Designing a nanobody against a bacterial PIN domain-containing protein

Target, a PIN domain-containing protein from Bacteria: MRDKVFLDTNVIVYLFDKSEDKKHKTAKELFNKCVLERELFISAQVINEFVVIASQKIKNPLSLEEIKKRIAFLSDAAIVVNISLATCNSAINLKSQHKISYWDALIAASALENKCAVLYTEDLHNGLVINDKLSVSNPFL

Starting nanobody (the binder), numbered sequentially along the chain: QVQLQESGGGLVQAGGSLRLSCAASGSSFSPKMRTWYRQAPGKQREWVATMMLIATPAYASSVEGRFTLSRDNAKNTVYLQMNSLKPEDTAVYYCNLILNRKFYWGQGTQVTVSS

Backbone model:
């Protein structure tokens, strides 16, 4: 049984943003390993955040056409999960328990709901373990 | 049904070069992710390189700088240019592709590097 892993939005943004040479390389290597050796998850939240960041906030913004191609690529390689009311309720509980932003809590709640063992993100404390089940790892350190 | 055929393997002297090909058939789509693995006798299959359609290629550290991926979309073929070959590069080289989260594998091509 392959471990289930979850990628946060920043990993996905670095995968497609060549302007951050070191982080881009790290994200490519991580993504490749996750696809080939693990069961890879992202959520609708990750996709939505990617659309906004890639179209508006990165140094070289992508066109909507280019973004659609990247989303199609991600859907071939990863399981893209929905967010339900239950996911949101779980995120509220995690936010109060761990003093993290709601949006980070929602990422963690999605990972836990899908029984992921690892969440890869730049934004949470490296080594944090949530509910004794989900390990947070910052691949850019 | 999707089928992959590797070719271009053979016997080569250390320091030499080979170019492997991986042709995909049975699909009219442009492959988004194509990966090379290799397996030496008695060892586990190890990752070599990945061609990602919309990101730069990724390489294992043991081959980076020596191996180069390229593609010909008209032929639905990915190439692995292997330069400065070493005896430890000796292995059966396998191509795969990922479609709808499924892996499709070729039968492999033997590369032998003599000292």
């Amino acid at each position: 049984m392959r471990d289930k892993v979850f990628l946060d939005t920043n990993v996905i943004v670095y995968l497609f943003d060549k302007s951050e040479d070191k982080k881009h390389k790290t994200a490519k290597e991580l993504f490749n390993k996750c696809v080939l050796e693990r069961e890879l998850f992202i959520s609708a939240q990750v996709i939505n955040e990617f659309v906004v960041i890639a179209s508006q906030k990165i140094k070289n913004p992508l066109s909507l056409e280019e973004i659609k191609k990247r989303i199609a690529f991600l859907s071939d390689a990863a399981i893209v999960v929905n967010i339900s009311l239950a996911t949101c309720n779980s995120a509220i509980n995690l936010k109060s328990q761990h003093k993290i932003s709601y949006w980070d809590a929602l990422i963690a709640a999605s990972a836990l709901e899908n029984k992921c063992a690892v969440l890869y993100t730049e934004d949470l404390h490296n080594g944090l373990v949530i509910n004794d089940k989900l390990s947070v790892s910052n691949p850019f350190l | 049904q999707v089928q992959l055929q590797e070719s271009g393997g053979g016997l080569v002297q250390a320091g030499g070069s080979l170019r492997l090909s991986c042709a995909a058939s049975g699909s009219s789509f442009s492959p988004k992710m194509r990966t090379w693995y290799r397996q030496a006798p008695g060892k586990q299959r190890e990752w070599v390189a990945t061609m990602m359609l919309i990101a730069t290629p990724a390489y294992a550290s043991s081959v980076e700088g020596r191996f180069t991926l390229s593609r010909d979309n008209a032929k639905n073929t990915v190439y692995l240019q292997m330069n400065s070959l070493k005896p430890e590069d000796t292995a059966v080289y396998y191509c795969n592709l990922i479609l709808n989260r499924k892996f499709y594998w070729g039968q492999g091509t033997q590369v032998t590097v003599s000292s």

All structures and changes in binding described here come from computer prediction, not from laboratory measurement.

1. Q: What does p.Met33Val/p.Met52Ile/p.Ile54Val, spanning CDR1 and CDR2, do to the starting design, the first template?

A: This mutant is expected to be a weaker binder. In the template, the binder's Met33 rests against target Asn32, Val35 and Phe73, its Met52 against target Lys28 and Phe73, and its Ile54 against target Phe16 and Arg70. The shorter, branched replacements may fit less well, but the mutant cannot be placed reliably on the target, so its contacts are unknown and no single edit can be blamed. The template stays.

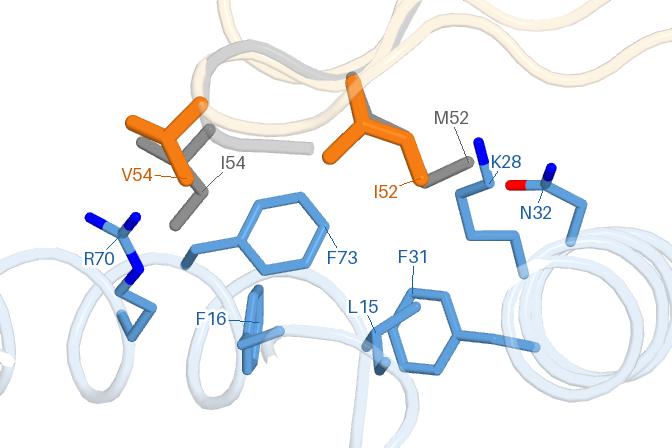
Edits p.Ile54Val and p.Met52Ile near target Phe16, Lys28, Arg70 and Phe73, with old side chains in gray, new ones in orange and target residues in blue. Throughout, dashed lines are the polar contacts of just the one model drawn; the text counts only contacts that most of the models share.

2. Q: How does p.Ala58Val in CDR2 fare?

A: A much stronger binder is expected. Alanine makes no consistent contact, whereas valine reaches target Lys28, on a helix. Lysine has a long hydrocarbon stem, which plausibly suits a small hydrophobic neighbour. The binder's Met33 and Met52 also gain target Phe31, although its Lys32 leaves target Phe73, its Tyr37 leaves target Leu36, and its Glu64 loses a salt bridge to target Lys25. This mutant becomes the template.

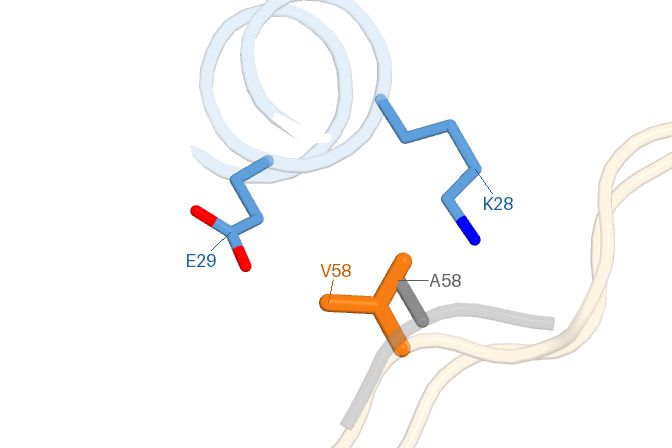
Edit p.Ala58Val with target Lys28 and Glu29.

3. Q: What comes of p.Leu53Ile, also in CDR2?

A: The edit is predicted to be harmless, with no gain. Leucine lies against target Arg70 and Phe73. Isoleucine keeps only Phe73, while the binder's Met52 picks up target Asn32. Reshaping a hydrophobic side chain of the same size seems to matter little here, and the template keeps leucine.

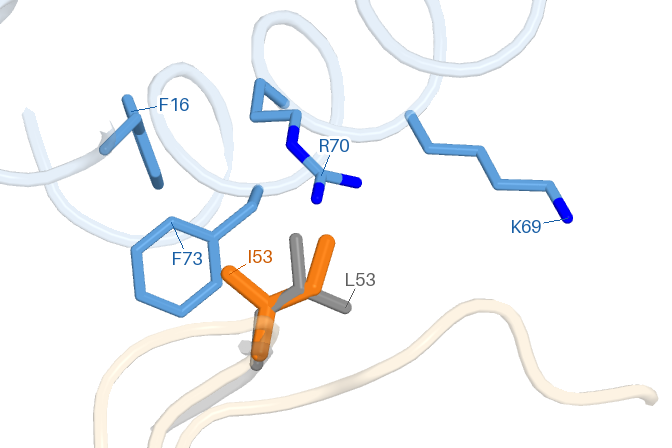
Edit p.Leu53Ile with target Phe16, Lys69, Arg70 and Phe73.

4. Q: What is the effect of p.Asn100Phe in CDR3?

A: It is predicted to be harmful. Both residues hydrogen-bond to target Asp76 through their backbone, and the ring finds no packing partner. The binder's Arg101 gains target Ala77, but its Met33 loses target Phe31. The contacts do not clearly explain the result, though a large nonpolar group may be poorly placed beside an acidic residue. Asparagine stays.

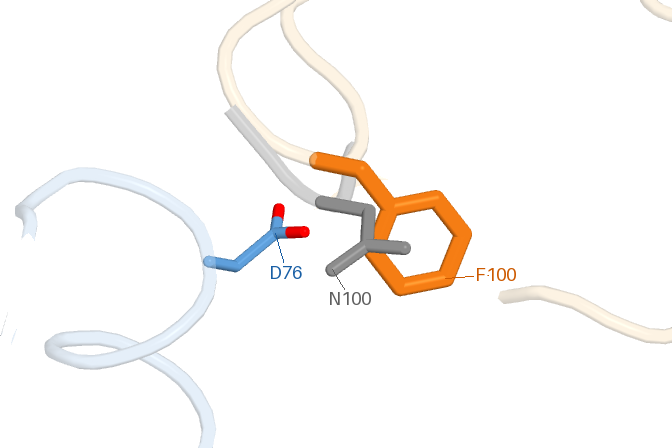
Edit p.Asn100Phe with target Asp76.

5. Q: How does p.Leu53Phe in CDR2 compare with the template?

A: This mutant is expected to be a stronger binder. Phenylalanine keeps leucine's contacts with target Arg70 and Phe73 and extends to target Phe16 and Lys69. Aromatic rings and the stems of basic residues make a good setting for a broad, flat side chain, which probably explains the gain. The binder's Met33 adds target Leu36 and its Met52 adds target Leu15 and Asn32, while its Ile54 leaves target Arg70 and its Thr56 loses a hydrogen bond to target Lys28. Phe53 joins Val58 in the template.

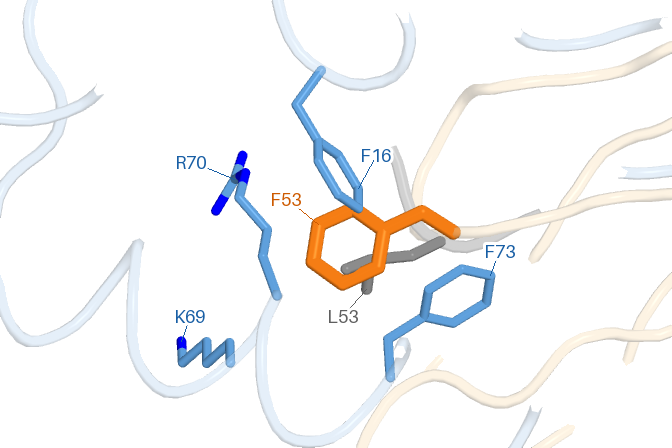
Edit p.Leu53Phe with target Phe16, Lys69, Arg70 and Phe73.

6. Q: What happens with p.Phe103Gln in CDR3?

A: A much weaker binder is expected. Phenylalanine sits against target Leu36, whereas glutamine only grazes it and target Arg2 and Val35. The binder's Met33 and Trp47 lose Leu36 as well, and its Met52 loses target Leu15. Its Ile54 regains target Arg70 and its Thr56 the hydrogen bond to target Lys28. In this particular template, the loss of hydrophobic cover around Leu36 may account for the drop. The edit is discarded.

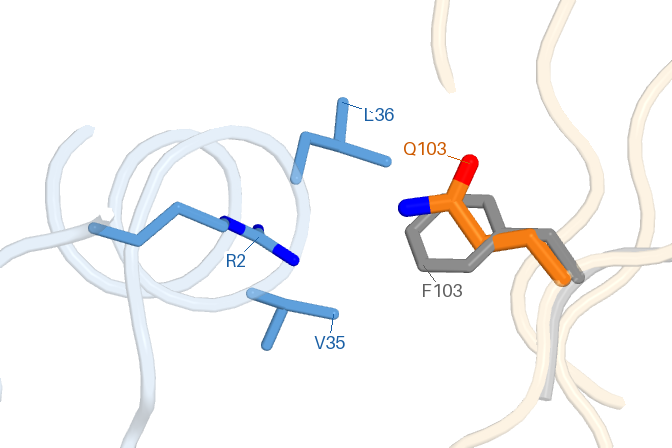
Edit p.Phe103Gln with target Arg2, Val35 and Leu36.

7. Q: What about p.Pro57Leu/p.Leu99Lys/p.Phe103Gln, across CDR2 and CDR3?

A: Together these edits are predicted to be harmless. Binder position 57 keeps its backbone hydrogen bond to target Lys28, and position 99 only brushes target Asp76 as either leucine or lysine. Gln103 gives up phenylalanine's contact with target Leu36 and has no consistent partner. The cost of glutamine evidently depends on the surrounding sequence, but the contacts do not show what offsets it. The template is unchanged.

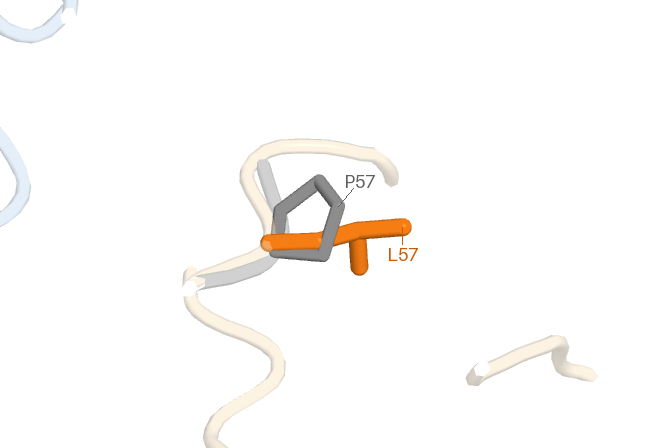
Edit p.Pro57Leu, with no target residue near enough to be drawn.

8. Q: How does p.Thr56Ile/p.Ile98Val/p.Leu99Lys, again across CDR2 and CDR3, turn out?

A: The combination is predicted to be helpful. Thr56 lies against target Lys28, and isoleucine adds target Leu15 and Phe16, nonpolar helix residues that suit a side chain without a hydroxyl. Val98 stays at the fringe, near target Val35, Asp76 and Ala77, and loses isoleucine's faint touch on target Leu36. Lys99, like leucine, hardly reaches Asp76. The binder's Phe103 gains target Val35, and its Met52 loses target Leu15. Position 56 changes its contacts most, but this mutant cannot divide the credit. All three edits enter the template.

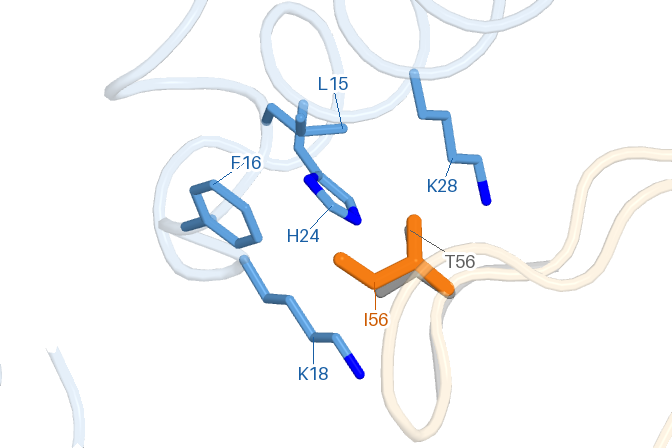
Edit p.Thr56Ile with target Leu15, Phe16, Lys18, His24 and Lys28.

9. Q: What does p.Ala55Asp in CDR2 do?

A: It is predicted to be harmless, but no improvement. Aspartate keeps alanine's backbone hydrogen bond to target Lys18, in a loop, and adds a salt bridge to it. The binder's Phe103 loses target Val35. Charge pairs on a surface often yield little because both partners must shed water, which may be the case here. Alanine stays.

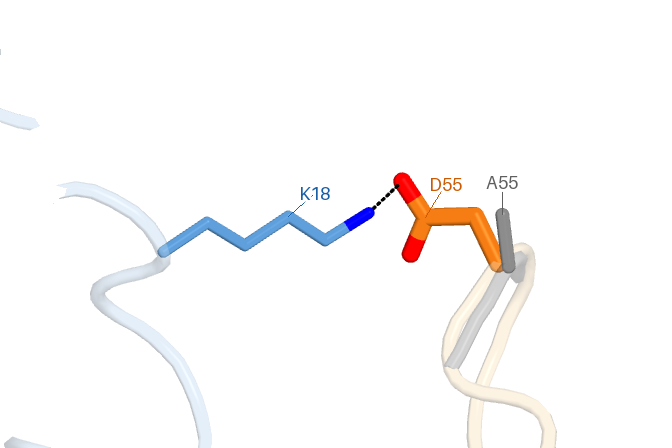
Edit p.Ala55Asp with target Lys18.

10. Q: How does p.Lys99Ser in CDR3 fare?

A: Predicted binding is about the same. Serine, like lysine, makes only glancing contact with target Asp76, and the binder's Phe103 again slips off target Val35. This template appears to need neither length nor positive charge at position 99. It keeps lysine.

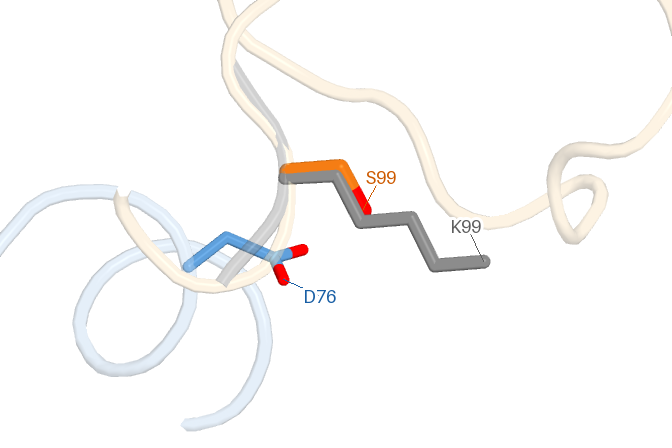
Edit p.Lys99Ser with target Asp76.

11. Q: What is the result of p.Met52Ile alone, in CDR2?

A: The edit is predicted to be harmless. Isoleucine preserves methionine's contacts with target Lys28, Phe31 and Phe73 and trades target Asn32 for Leu15. The binder's Met33 gains target Phe31 and its Ile56 gains target His24, while its Phe103 loses target Val35. Either hydrophobic residue seems to fill this site, though that does not settle isoleucine's role in the first mutant, which had a different template. Methionine is retained.

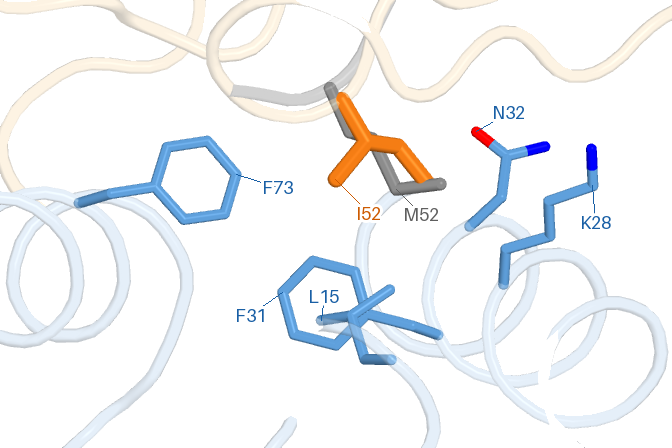
Edit p.Met52Ile with target Leu15, Lys28, Phe31, Asn32 and Phe73.

12. Q: And p.Pro31Asp/p.Met52Ile/p.Ala55Asp, in CDR1 and CDR2?

A: Neither a stronger nor a weaker binder is expected. Pro31 skims target Phe73, and aspartate skims both Phe73 and target Lys69 without forming a salt bridge. Ile52 again swaps target Asn32 for Leu15, Asp55 pairs with target Lys18, and the binder's Phe103 loses target Val35. Two individually neutral edits and one at the rim add up to no gain, so none is kept.

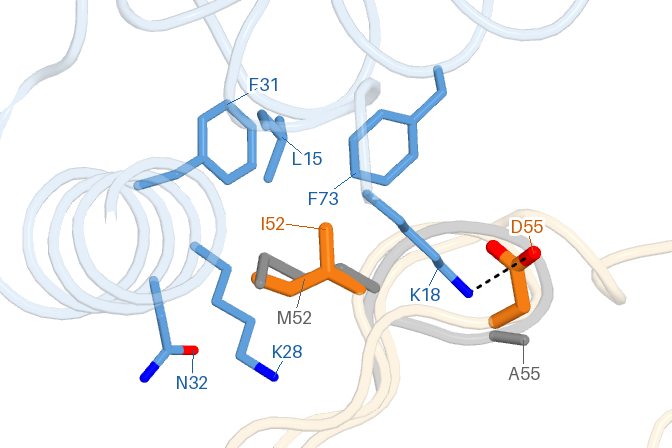
Edits p.Met52Ile and p.Ala55Asp with target Leu15, Lys18, Lys28, Phe31, Asn32 and Phe73.

13. Q: What does p.Phe53Gln in CDR2 bring?

A: This mutant is expected to be a much weaker binder. Glutamine keeps target Phe73 and hydrogen-bonds to the backbone of target Lys69, but loses the ring's packing against target Phe16, Lys69 and Arg70. The binder's Phe103 also leaves target Val35. With leucine and isoleucine comparable and phenylalanine ahead of leucine, the site appears to reward hydrophobic area, which a hydrogen bond does not replace. Phe53 stays.

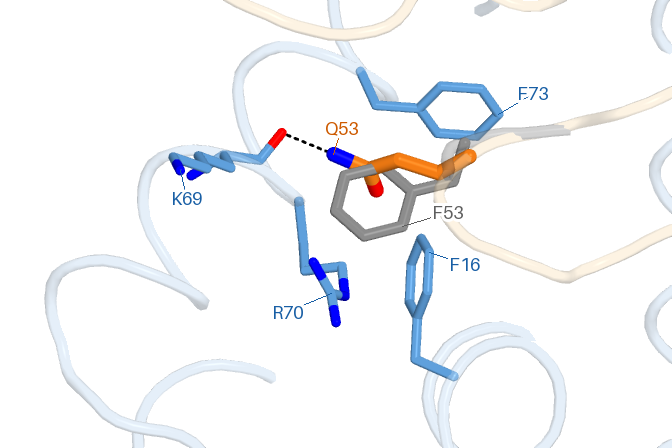
Edit p.Phe53Gln with target Phe16, Lys69, Arg70 and Phe73.

14. Q: How does p.Lys32His in CDR1 compare?

A: The exchange is predicted to be harmless. Lysine lies against target Asp76 and forms a salt bridge with it, while histidine offers it a hydrogen bond. The binder's Phe103 loses target Val35. A polar partner for Asp76 seems sufficient, even without a full positive charge. The template keeps lysine.

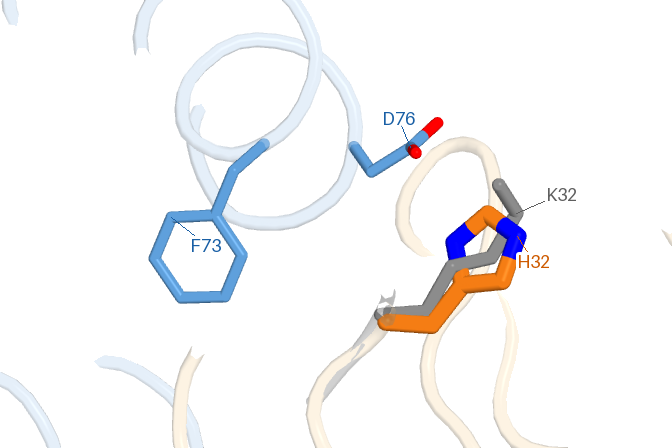
Edit p.Lys32His with target Phe73 and Asp76.

15. Q: What follows from p.Thr50Ile in CDR2?

A: It is predicted to be very harmful. Threonine both touches and hydrogen-bonds to target Asn32, whereas isoleucine can only touch it. The binder's Met52 moves from Asn32 to target Leu15, its Ile56 loses Leu15, and its Ala55 loses the backbone hydrogen bond to target Lys18. The likely reading is that the amide of Asn32 needs a polar partner, and that extra bulk here unsettles the loop. Threonine stays.

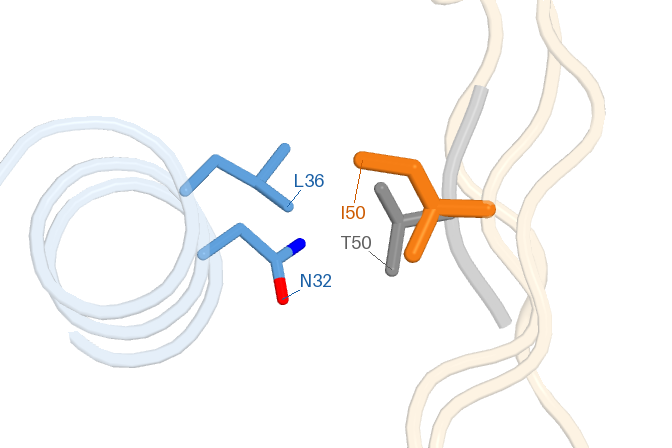
Edit p.Thr50Ile with target Asn32 and Leu36.

16. Q: What happens when p.Val98Ile restores the starting residue in CDR3?

A: Little change in binding is expected. Both residues lie just within reach of target Val35, Asp76 and Ala77, and isoleucine also grazes target Leu36. The binder's Met52 gains target Leu15 and its Phe103 loses target Val35. Since neither Val98 nor Lys99 appears necessary, Ile56 is the likeliest source of the gain in mutant 8, although it has not been tested alone. Valine remains.

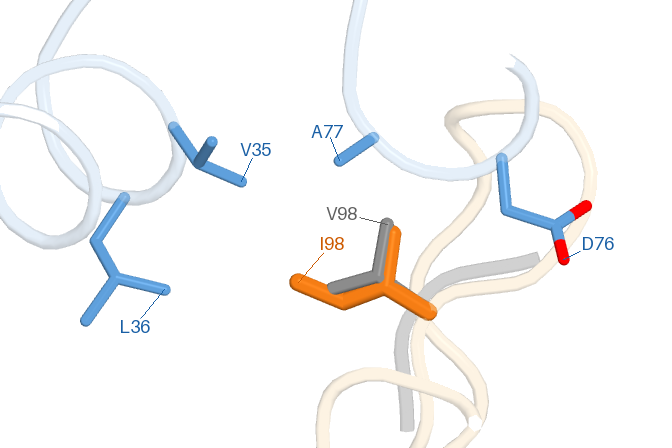
Edit p.Val98Ile with target Val35, Leu36, Asp76 and Ala77.

17. Q: What does p.Pro57Leu in CDR2 do by itself?

A: This edit is predicted to be harmless. Proline and leucine both hydrogen-bond to target Lys28 through the backbone, which probably explains why the side chain matters so little. The binder's Ile56 gains target His24 without evident benefit. The template keeps proline.

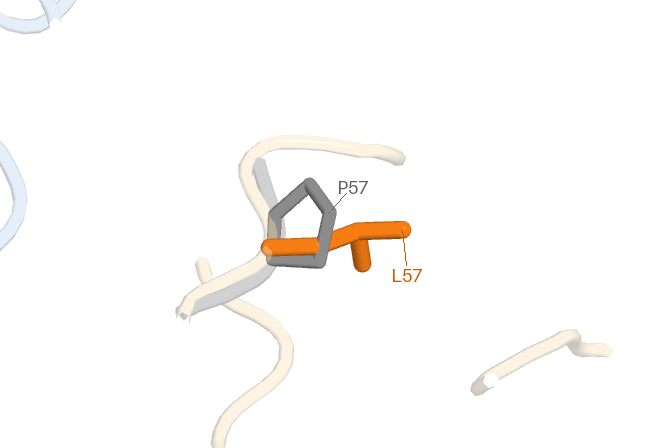
Edit p.Pro57Leu, with no target residue close enough to appear.

18. Q: How does p.Phe103Gln in CDR3 fare on the present template?

A: Here it is predicted to be harmless. Phenylalanine's packing against target Val35 and Leu36 gives way to a hydrogen bond from glutamine to the Leu36 backbone. The binder's Trp47 loses Leu36, while its Met33 gains target Phe31 and its Met52 gains target Leu15. The new bond may compensate, but mutant 7 tolerates glutamine without it. Both tolerant mutants carry Lys99, unlike mutant 6, yet each has other differences too, so the cause remains open. Phe103 stays.

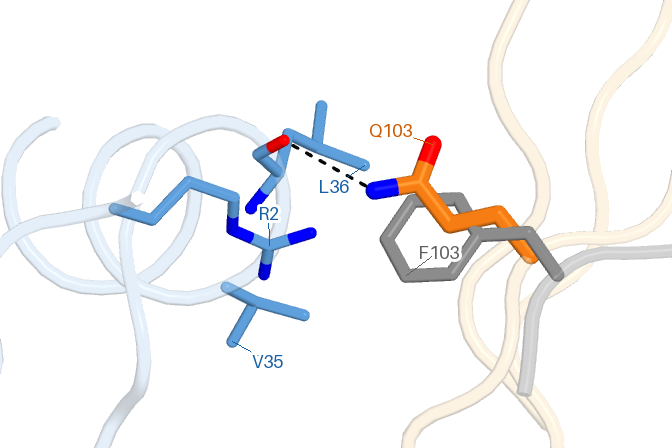
Edit p.Phe103Gln with target Arg2, Val35 and Leu36.

The best design overall is mutant 8, which differs from the start by p.Leu53Phe/p.Thr56Ile/p.Ala58Val/p.Ile98Val/p.Leu99Lys. It is expected to be a much stronger binder than the starting nanobody, and its interface is modelled with confidence.

Final sequence: QVQLQESGGGLVQAGGSLRLSCAASGSSFSPKMRTWYRQAPGKQREWVATMMFIAIPVYASSVEGRFTLSRDNAKNTVYLQMNSLKPEDTAVYYCNLVKNRKFYWGQGTQVTVSS

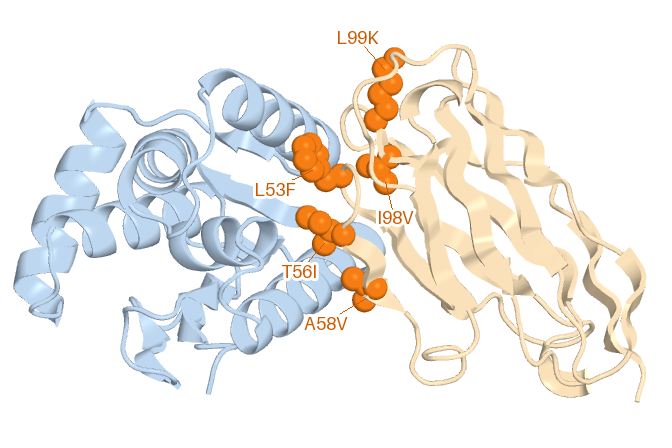
The whole final complex, with the target in pale blue, the binder in pale orange and the side chains that differ from the start as orange spheres.

Against this target, the predictions favor hydrophobic side chains in CDR2 that cover the helical surface. Binder position 53 does best with an aromatic ring among target Phe16, Lys69, Arg70 and Phe73, and position 58 with valine against target Lys28 and Glu29. Isoleucine at 56 probably helps by reaching target Leu15 and Phe16, and position 52 accepts methionine or isoleucine. The binder's Met33, Trp47 and Phe103 cover the patch around target Leu36, with phenylalanine the safer choice at 103 because glutamine is tolerated only in some backgrounds.

The predictions also favor keeping certain polar partners: binder Thr50 for target Asn32, and lysine or histidine at binder position 32 for target Asp76. The modelled interface further includes backbone hydrogen bonds from binder positions 55 and 57 to target Lys18 and Lys28, and from positions 100 and 101 to target Asp76. Binder positions 55, 57, 98 and 99 tolerate the alternatives tried, and an added salt bridge to target Lys18 brings no predicted gain. The changes to avoid are polar glutamine at 53, nonpolar isoleucine at 50, bulky phenylalanine at 100 and, less certainly, shortening positions 33, 52 and 54 together.